Researcher: How does a nanobody grip a surface where charged side chains, glutamines and exposed backbone are mixed with small hydrophobic patches? That is the problem at this site on ribosomal RNA small subunit methyltransferase E from Cyanophyceae.

The target sequence is: MATTIPVEPATPCVPWWSGYAVSVPRHSMRSPQRLIVQGRQILDQCVTLTAEQQHYLYHVLRLKVGDELWILDGQGQRWLGQIQGKTVKLLRPDCRETELSTEIILCLALLKAANFEQVLQQATELGVKRIVPIQTARSLLQPSINKYQRWQRILQEAAEQSERLYVPALSDPLSVAEMVSLTPKGYIASLAAPELLWDCLPQMNLSEPIYLAIGPEGGWTASELEQVLAAGWQAVSLGRRTLRAVTAAIASLSVVSHYAERHCVSPQQH

The starting nanobody is: QVQLVESGGGLVQVGGSLRLSCVVSGSEFYVSDVGWYRQAPGKRREMVADIISGILTEYAGSVKGRFTISRDNAKKTSYLQMNNVKPEDTGVYYCRLYIRGSYWGQGTQVTVSS

Here is the predicted structure of the unmutated complex.
């Protein structure tokens, strides 16, 4: 089994080490804590904490004024921050790459809540960039504001657990007509499609976002499929067996994300 | 690159209404956080209203129930409807777009007279 470490070191951005001057006992050193904040909380290089975040920092994590932590905007930005009461001062930026070089956009029909939420979690782990809920003829009703807030929390928690600096974007629900206007080149999963998604990978342009459409439990209507194909999208198969919507979403993402990972090229490779 | 142009500010009487507009160009408006901030004379800029990820709204406590933020994706425009305005609503109102950093408009003055 390969234990070789790559010989070509990158020149990464490194965090400013505020406590580095002290000895580092082997069991007392811990990774700095992380907090994802919304853009609205960031003003003039200062974060205003919500009441929930204050409770989390002071009572759950037992941090105090003057302590440092990583602040993330969920959009790929990370800073070293210092707690100043109800605020956190952003001391300096830090850069680290966790994202696929190719953007993968999942156009996901609205599903039963538990299934939709499972896809949100697992798609995040697989590196999805954006999730677009699709209202189809056979999908569930449009989500309430409270449901949407829950979905945002699920995405944030999944990004934290997978250590991504980017929380996948969750857009407004779109109709099928609106979905096809997002790109002239998308892929729609259909049991009847003649080509496997696997066989389509070499023709994908990985420098552009890759759109994957997954239908509701009842499938796409013939009219919906005709509309999507007429717009230039390609129907793809995920194999000979009928897959439930959750399985189809994760399988398609796994295939594309692994392909993108393998074809990720650093600027200094030939 | 990203440009934000506010309009609709001016003089309004206490209890009156005013609608601010912000037209955005050069960005991914549909997935951006779009908000309105204000700065009263001698005070720090504060959040007034925000749309998060295109759909979720939040308001400062002092304006909740009186102000409404909305957006028109086709026109790439954010709106702030200010109703039942009070003297403390006086200040410069800024449109903000957050996408991997803040982008600000130039601001529009709102003055509430009694």
């Amino acid at each position: 089994m390969a234990t070789t470490i790559p010989v070509e070191p990158a020149t990464p951005c490194v965090p400013w080490w505020s406590g580095y001057a002290v000895s580092v006992p082997r069991h007392s050193m811990r990774s700095p804590q992380r907090l994802i904040v919304q853009g609205r909380q960031i003003l003039d290089q200062c974060v205003t904490l919500t009441a929930e975040q204050q409770h989390y920092l002071y009572h759950v994590l037992r941090l105090k004024v003057g302590d440092e932590l990583w602040i993330l905007d969920g959009q790929g930005q990370r800073w070293l921050g210092q707690i100043q009461g109800k605020t956190v001062k952003l001391l300096r930026p830090d850069c680290r790459e966790t994202e696929l070089s190719t953007e993968i956009i999942l156009c996901l029909a609205l599903l039963k809540a538990a299934n939709f939420e499972q896809v949100l979690q697992q798609a995040t782990e697989l590196g999805v960039k954006r999730i677009v809920p699709i209202q189809t003829a056979r999908s569930l009703l449009q989500p309430s504001i409270n449901k949407y807030q829950r979905w945002q929390r699920i995405l944030q928690e999944a990004a934290e657990q997978s250590e991504r600096l980017y929380v996948p974007a969750l857009s407004d629900p779109l109709s099928v007509a609106e979905m096809v206007s997002l790109t002239p080149k998308g892929y729609i999963a259909s049991l009847a499609a003649p080509e496997l998604l696997w066989d389509c990978l070499p023709q994908m342009n990985l420098s552009e976002p890759i759109y994957l459409a997954i239908g509701p439990e009842g499938g796409w209507t013939a009219s919906e499929l005709e509309q999507v194909l007429a717009a230039g999208w390609q129907a793809v198969s995920l194999g000979r067996r009928t897959l439930r919507a959750v399985t189809a979403a994760i399988a398609s993402l796994s295939v594309v994300s692994h392909y993108a990972e393998r074809h990720c090229v650093s600027p200094q490779q030939h | 690159q990203v440009q934000l142009v506010e309009s609709g500010g001016g003089l309004v009487q206490v209890g009156g209404s005013l609608r601010l507009s912000c037209v955005v160009s050069g960005s991914e408006f549909y997935v951006s956080d779009v908000g309105w901030y204000r700065q009263a004379p001698g005070k720090r800029r504060e959040m007034v209203a925000d749309i998060i990820s295109g759909i979720l709204t939040e308001y400062a406590g002092s304006v909740k129930g009186r102000f409404t933020i909305s957006r028109d994706n086709a026109k790439k425009t954010s709106y702030l409807q200010m109703n039942n305005v009070k003297p403390e609503d006086t200040g410069v109102y800024y449109c903000r777009l957050y996408i991997r950093g803040s982008y600000w408009g130039q601001g529009t003055q709102v003055t509430v007279s009694s």

Modeller: All structures and outcomes here are computed rather than measured, with each replacement's effect inferred from how a predicted interface is rated. Numbering runs sequentially along each chain, without an antibody scheme.

Initially, the binder's CDR3 places Arg96 at the backbone of target Gly39 and Ile42, Tyr98 at Asp73, and Arg100 at Gln75. In CDR2, Asp50 and Glu58 meet target Arg40, while Ile55 and Leu56 rest on the target helix around Tyr148. CDR1 reaches target Arg130, and framework Tyr37 and Trp104 cover target Leu43.

Researcher: What does S53R do in CDR2?

Modeller: The mutant is predicted to bind more tightly and becomes the current lead. Ser53 hydrogen-bonds to target Gln152, whereas arginine bonds to the backbone of target Val167. Its length probably brings a hydrogen-bond donor to a carbonyl beyond serine's reach.

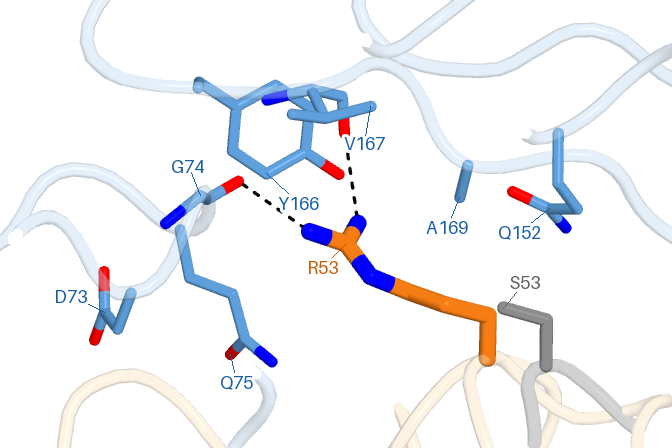
S53R near target Gln152, Tyr166 and Val167, with the old side chain gray, the new one orange and target residues blue. In every panel, a dashed line is a polar contact in that particular model; the description keeps to bonds found in a majority of the models.

Researcher: With Arg53 in the lead, what about I52S+R53S+Y98D?

Modeller: Predicted binding is far weaker, with no reliable placement of the nanobody. In the lead, Ile52 touches target Gln38 and Arg40, and Arg53 holds the Val167 backbone. Binder Tyr98 lies against target Gly39, Ile42, Asp73 and Gln75, hydrogen-bonding to Asp73. Aspartate would remove that ring and put like charges together, though any of these replacements could contribute.

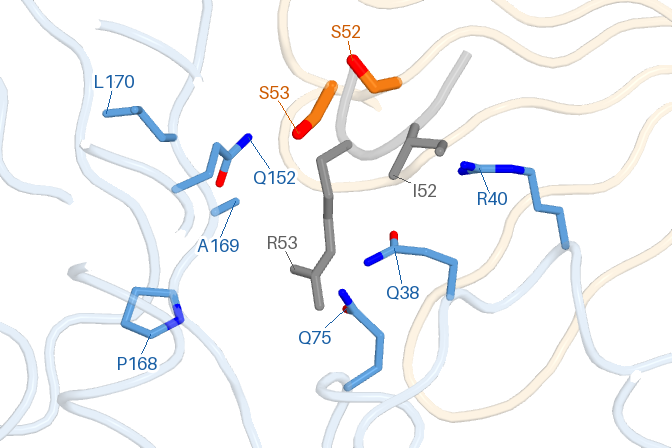
R53S and I52S beside target Gln38, Arg40 and Gln152.

Researcher: How does I55G+L56S+Y98S+R100T compare?

Modeller: It is expected to bind much more weakly. The lead's Ile55 contacts target Tyr148 and Ser171, its Leu56 covers Ile145, Gln149 and Gln152, and its Tyr98 and Arg100 both meet Gln75. Shortening them all plausibly strips packing from both loops, but the mutant's position is too uncertain to confirm this.

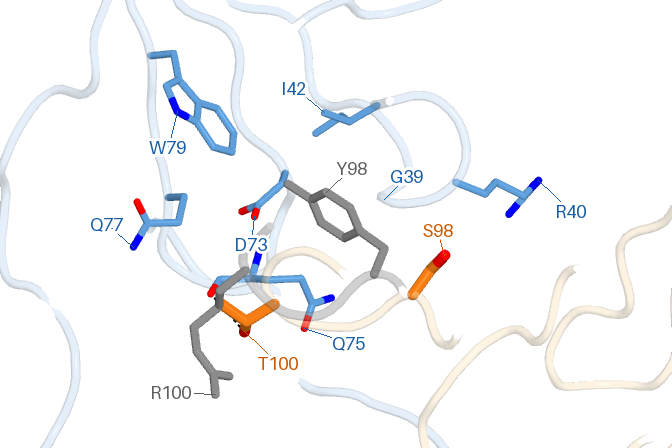
Y98S and R100T with target Asp73, Gln75 and Gln77.

Researcher: And R53H+R96K+R100Q?

Modeller: Much weaker binding is predicted, and no convincing complex emerges. Binder Arg53 and Arg96 bond to target backbone, while Arg100 lies along target Gln75 and Gln77. The substitutes remain polar, but none reproduces arginine's reach and flat array of donors. Which loss matters most is unresolved.

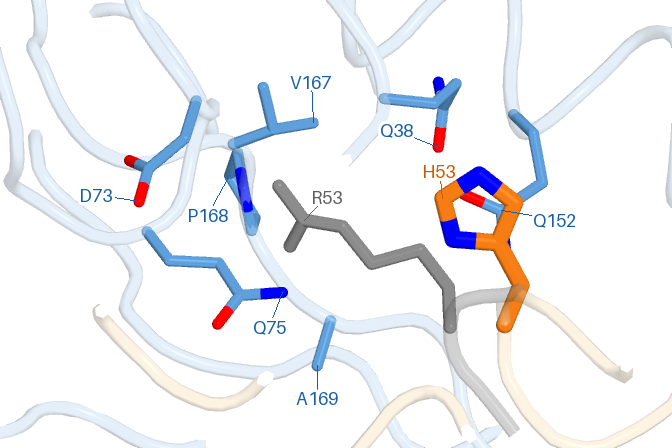
R53H near target Gln75, Val167 and Ala169.

Researcher: What happens with E28R+R53E+E58Y+I99E?

Modeller: This combination is predicted to bind more tightly, so all its replacements enter the current lead. Glu53 gives up the Val167 bond for a salt bridge with target Arg130 and packing against Leu170 and Ser171. Arg28 has no stable partner here, but removes a negative charge near target Glu103. Tyr58 keeps contact with target Arg40 without the former salt bridge, and position 99 still only grazes target Gln75.

Elsewhere, binder Tyr37 gains packing on target Leu43 and binder Ile55 on Asp172, while Ile52 leaves target Arg40. Better charge matching may explain the gain, although no replacement is isolated.

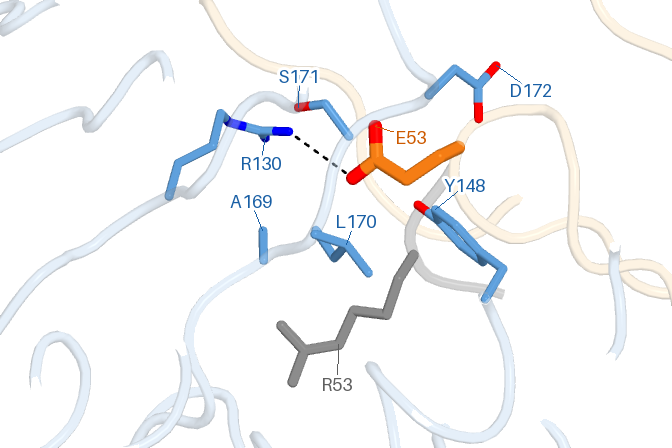
R53E near target Arg130, Leu170 and Ser171, with the old binder laid onto the new pose.

Researcher: From that lead, what does R96H do alone?

Modeller: The mutant is predicted to bind far more weakly and lacks a dependable pose. Arg96 hydrogen-bonds to the backbone of target Gly39 and Ile42. Histidine is shorter and usually neutral, so it probably cannot span those carbonyls. Here the loss traces to a single position.

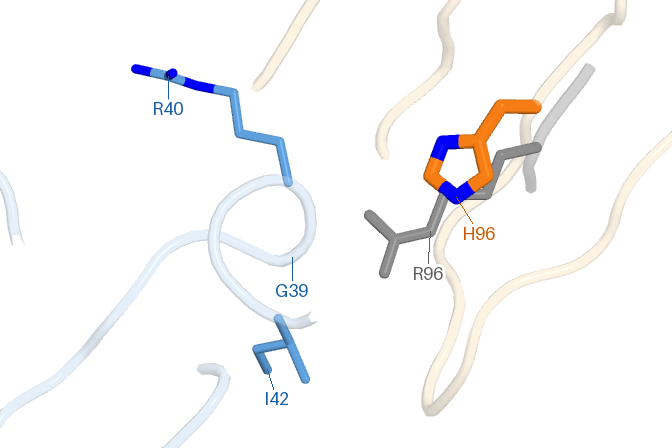
R96H beside target Gly39, Arg40 and Ile42.

Researcher: What about D50R?

Modeller: Modelled binding becomes far weaker. Binder Asp50 sits against target Arg40, so the replacement would put a larger, positive side chain beside another positive one. Repulsion or crowding is a reasonable inference, though the new contacts cannot be assigned.

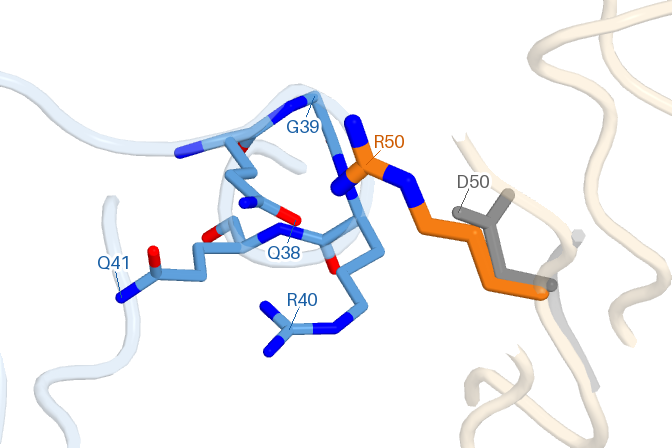
D50R near target Gln38 and Arg40, with the mutant laid onto the earlier design's pose.

Researcher: How does F29W+Y30F+E99L fare?

Modeller: It is predicted to bind much more weakly, without a settled arrangement. In the lead, Phe29 has no consistent target contact, Tyr30 rests on target Arg130, and Glu99 only brushes Gln75. These contacts do not readily explain so large a loss.

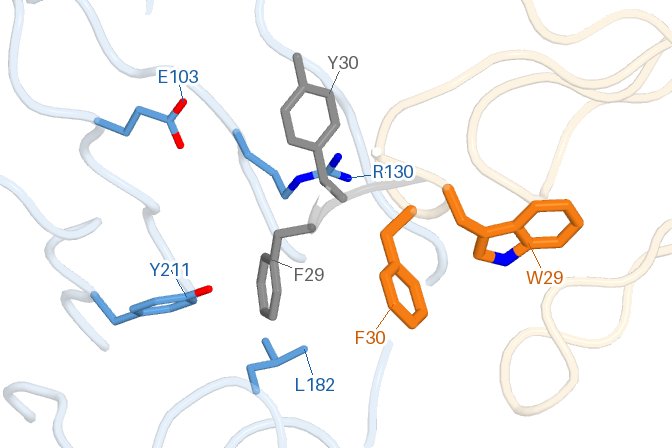
Y30F and F29W near target Glu103 and Arg130, overlaid on the earlier design's pose.

Researcher: And F29S+Y30H+R96H+Y98F?

Modeller: The prediction is again far weaker binding, with the docking uncertain. R96H is already damaging alone and could suffice. Phe98 would also lose the hydroxyl that can bond to target Asp73, and His30 alters the ring against target Arg130, but their costs, like that of Ser29, cannot be separated.

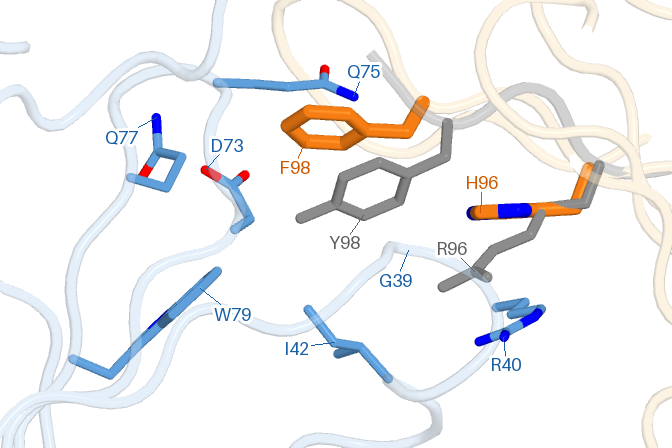
Y98F and R96H near target Gly39, Ile42 and Asp73, overlaid on the earlier design's pose.

Researcher: What follows from F29L+I55V+R100S?

Modeller: This mutant is expected to bind far more weakly and cannot be placed confidently. The lead's Ile55 touches target Tyr148 and Asp172, and its Arg100 packs and hydrogen-bonds at Gln75. Serine could keep a bond made through the binder's backbone, but both shorter side chains would probably lose packing. Any effect of Leu29 may be indirect.

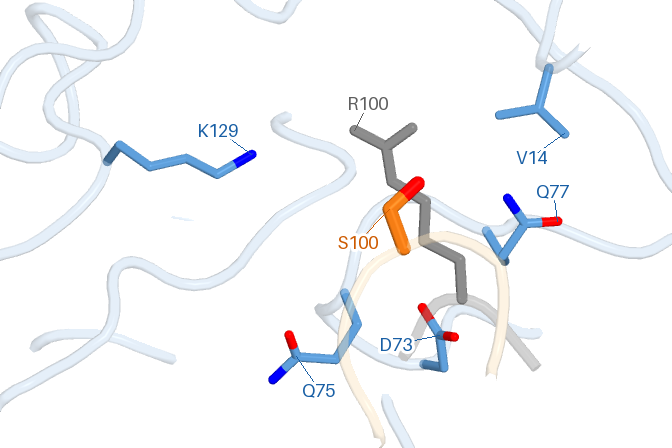
R100S with target Asp73, Gln75 and Gln77.

Researcher: What about Y30T+G54E+Y98W?

Modeller: Binding is computed to be much weaker, leaving no trustworthy geometry. Thr30 removes the ring beside target Arg130. Gly54 bonds through its backbone to target Asp172, where glutamate would bring a like charge. Trp98 enlarges the ring and lacks tyrosine's hydroxyl for target Asp73. Each is a plausible liability.

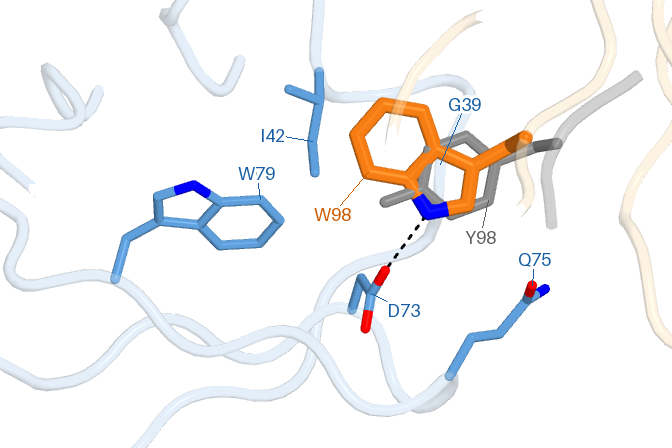
Y98W among target Ile42, Asp73, Gln75 and Trp79.

Researcher: How about Y30I+D50P+Y58G+E99F?

Modeller: It is predicted to bind far more weakly, with its contacts unresolved. Binder Asp50 and Tyr58 both lean on target Arg40, and Tyr30 on Arg130. The replacements could loosen the hold on both arginines, and proline and glycine might also disturb the shape of CDR2.

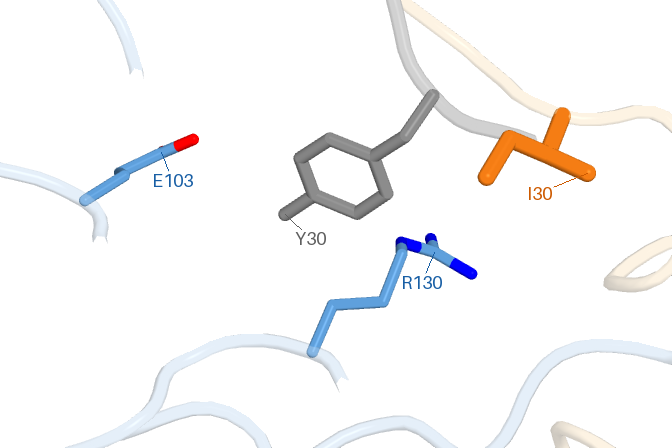
Y30I near target Glu103 and Arg130, overlaid on the earlier design's pose.

Researcher: What does D33L+G54R+I55R+E99T give?

Modeller: Much weaker predicted binding, despite several new contacts. Arg54 retains the backbone bond to target Asp172 and adds packing and a salt bridge. Arg55 stays against Asp172 but trades target Tyr148 for a bond to the Pro143 backbone. Leu33 presses on target Gly39, which aspartate only skims, and Thr99 remains marginal. Binder Asp50 also gains a salt bridge to target Arg40, and binder Arg100 a bond to Tyr166. The contacts do not explain the outcome, a warning against judging by added bonds alone.

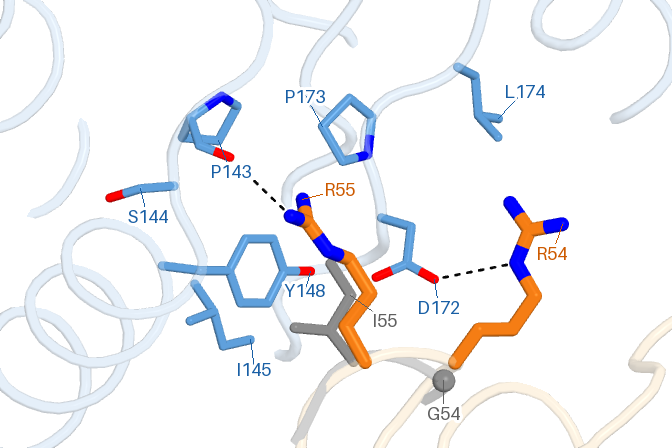
I55R and G54R near target Pro143, Tyr148 and Asp172.

Researcher: What is the effect of I52V?

Modeller: The mutant is predicted to bind more weakly. Ile52 makes glancing contact with target Gln38, while valine has no steady partner and binder Leu56 picks up target Ile145. Such small shifts leave the cause unclear.

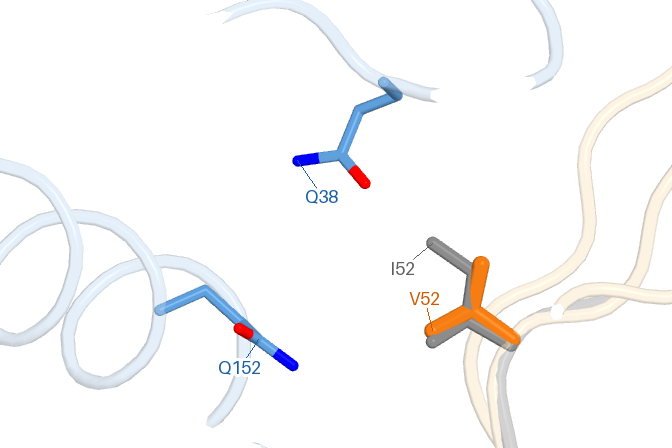
I52V with target Gln38 and Gln152.

Researcher: And G101F in CDR3?

Modeller: Weaker binding is predicted, so the lead stands. Gly101 scarcely reaches target Asp73, and phenylalanine merely brushes Gln77. Meanwhile binder Tyr30 loses its packing on target Arg130, and binder Tyr98 its packing on Ile42. The added bulk may shift the interface while contributing little itself.

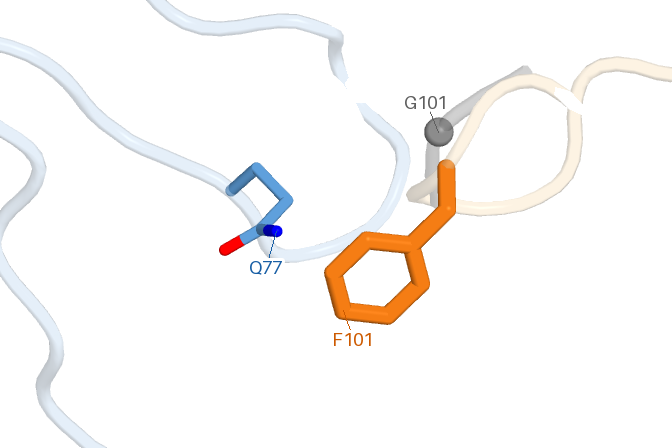
G101F beside target Gln77.

Researcher: What happens with Y30F+I52S+E53R?

Modeller: This mutant is predicted to bind more tightly and becomes the current lead. Position 53 leaves target Arg130, Leu170 and Ser171. As arginine, it hydrogen-bonds to target Tyr166 and the backbones of Gly74 and Val167, and lies against Tyr166 and Ala169. Phe30 preserves the contact with target Arg130, while Ser52 has no lasting partner.

The arginine network is a plausible source of the gain, consistent with S53R, but it is not isolated here. Y30F and I52S also appear in earlier losing mutants, so a combination's result need not apply to each member.

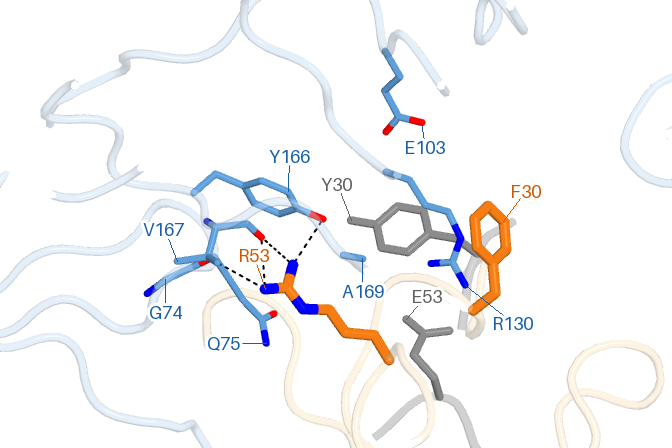
E53R and Y30F with target Gly74, Arg130, Tyr166 and Val167.

Researcher: On that background, what about D50S+Y58F+Y98M?

Modeller: It is expected to bind far more weakly, with no well-defined complex. Ser50 and Phe58 alter two partners of target Arg40, removing a negative charge and a hydroxyl. Met98 lacks both the ring that fits against the target around Ile42 and the hydroxyl for Asp73. Either region could be responsible.

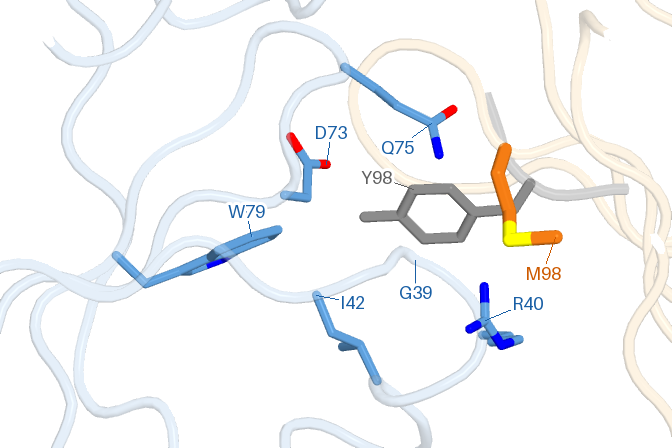
Y98M among target Gly39, Ile42, Asp73 and Gln75.

Researcher: Which design comes out best overall?

Modeller: The current lead, carrying E28R+Y30F+I52S+S53R+E58Y+I99E relative to the start. It is predicted to bind far more tightly than the starting nanobody, with moderate confidence in its interface. In this complex, binder Arg28 forms a salt bridge with target Glu103, and binder Asp33 hydrogen-bonds to Gln75.

Its sequence is: QVQLVESGGGLVQVGGSLRLSCVVSGSRFFVSDVGWYRQAPGKRREMVADISRGILTYYAGSVKGRFTISRDNAKKTSYLQMNNVKPEDTGVYYCRLYERGSYWGQGTQVTVSS

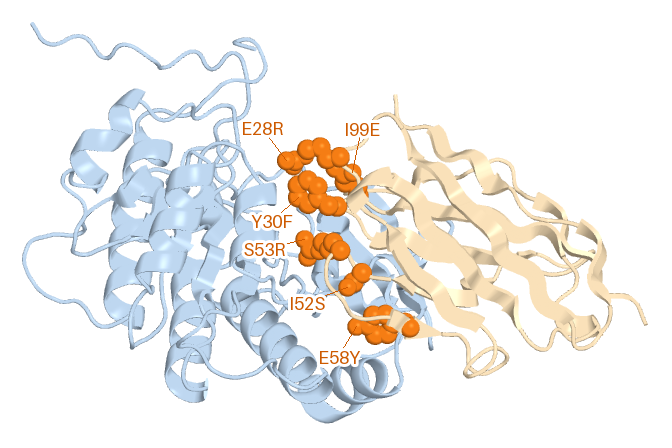
The whole final complex, with the target pale blue, the binder pale orange and side chains that differ from the start as orange spheres.

Researcher: What does this target want from a binder?

Modeller: The predictions favor long hydrogen-bond donors that reach exposed backbone: binder Arg96 for target Gly39 and Ile42, and Arg53 for target Gly74 and Val167. Single replacements support both, although glutamate at 53 offers an alternative by pairing with target Arg130.

They also favor keeping binder Tyr98 at target Asp73, Arg100 along target Gln75, and hydrophobic Ile55 and Leu56 on the target helix, though that evidence comes from combined replacements. Aromatic rings at binder positions 30 and 58 suit target Arg130 and Arg40, and a positive residue at 28 complements target Glu103.

The clearest things to avoid in the binder are histidine at 96 and arginine at 50, followed by phenylalanine at 101 and valine at 52, even though serine is accommodated there. Every mutant that replaces Tyr98 is predicted to bind far more weakly, so that tyrosine is best left in place.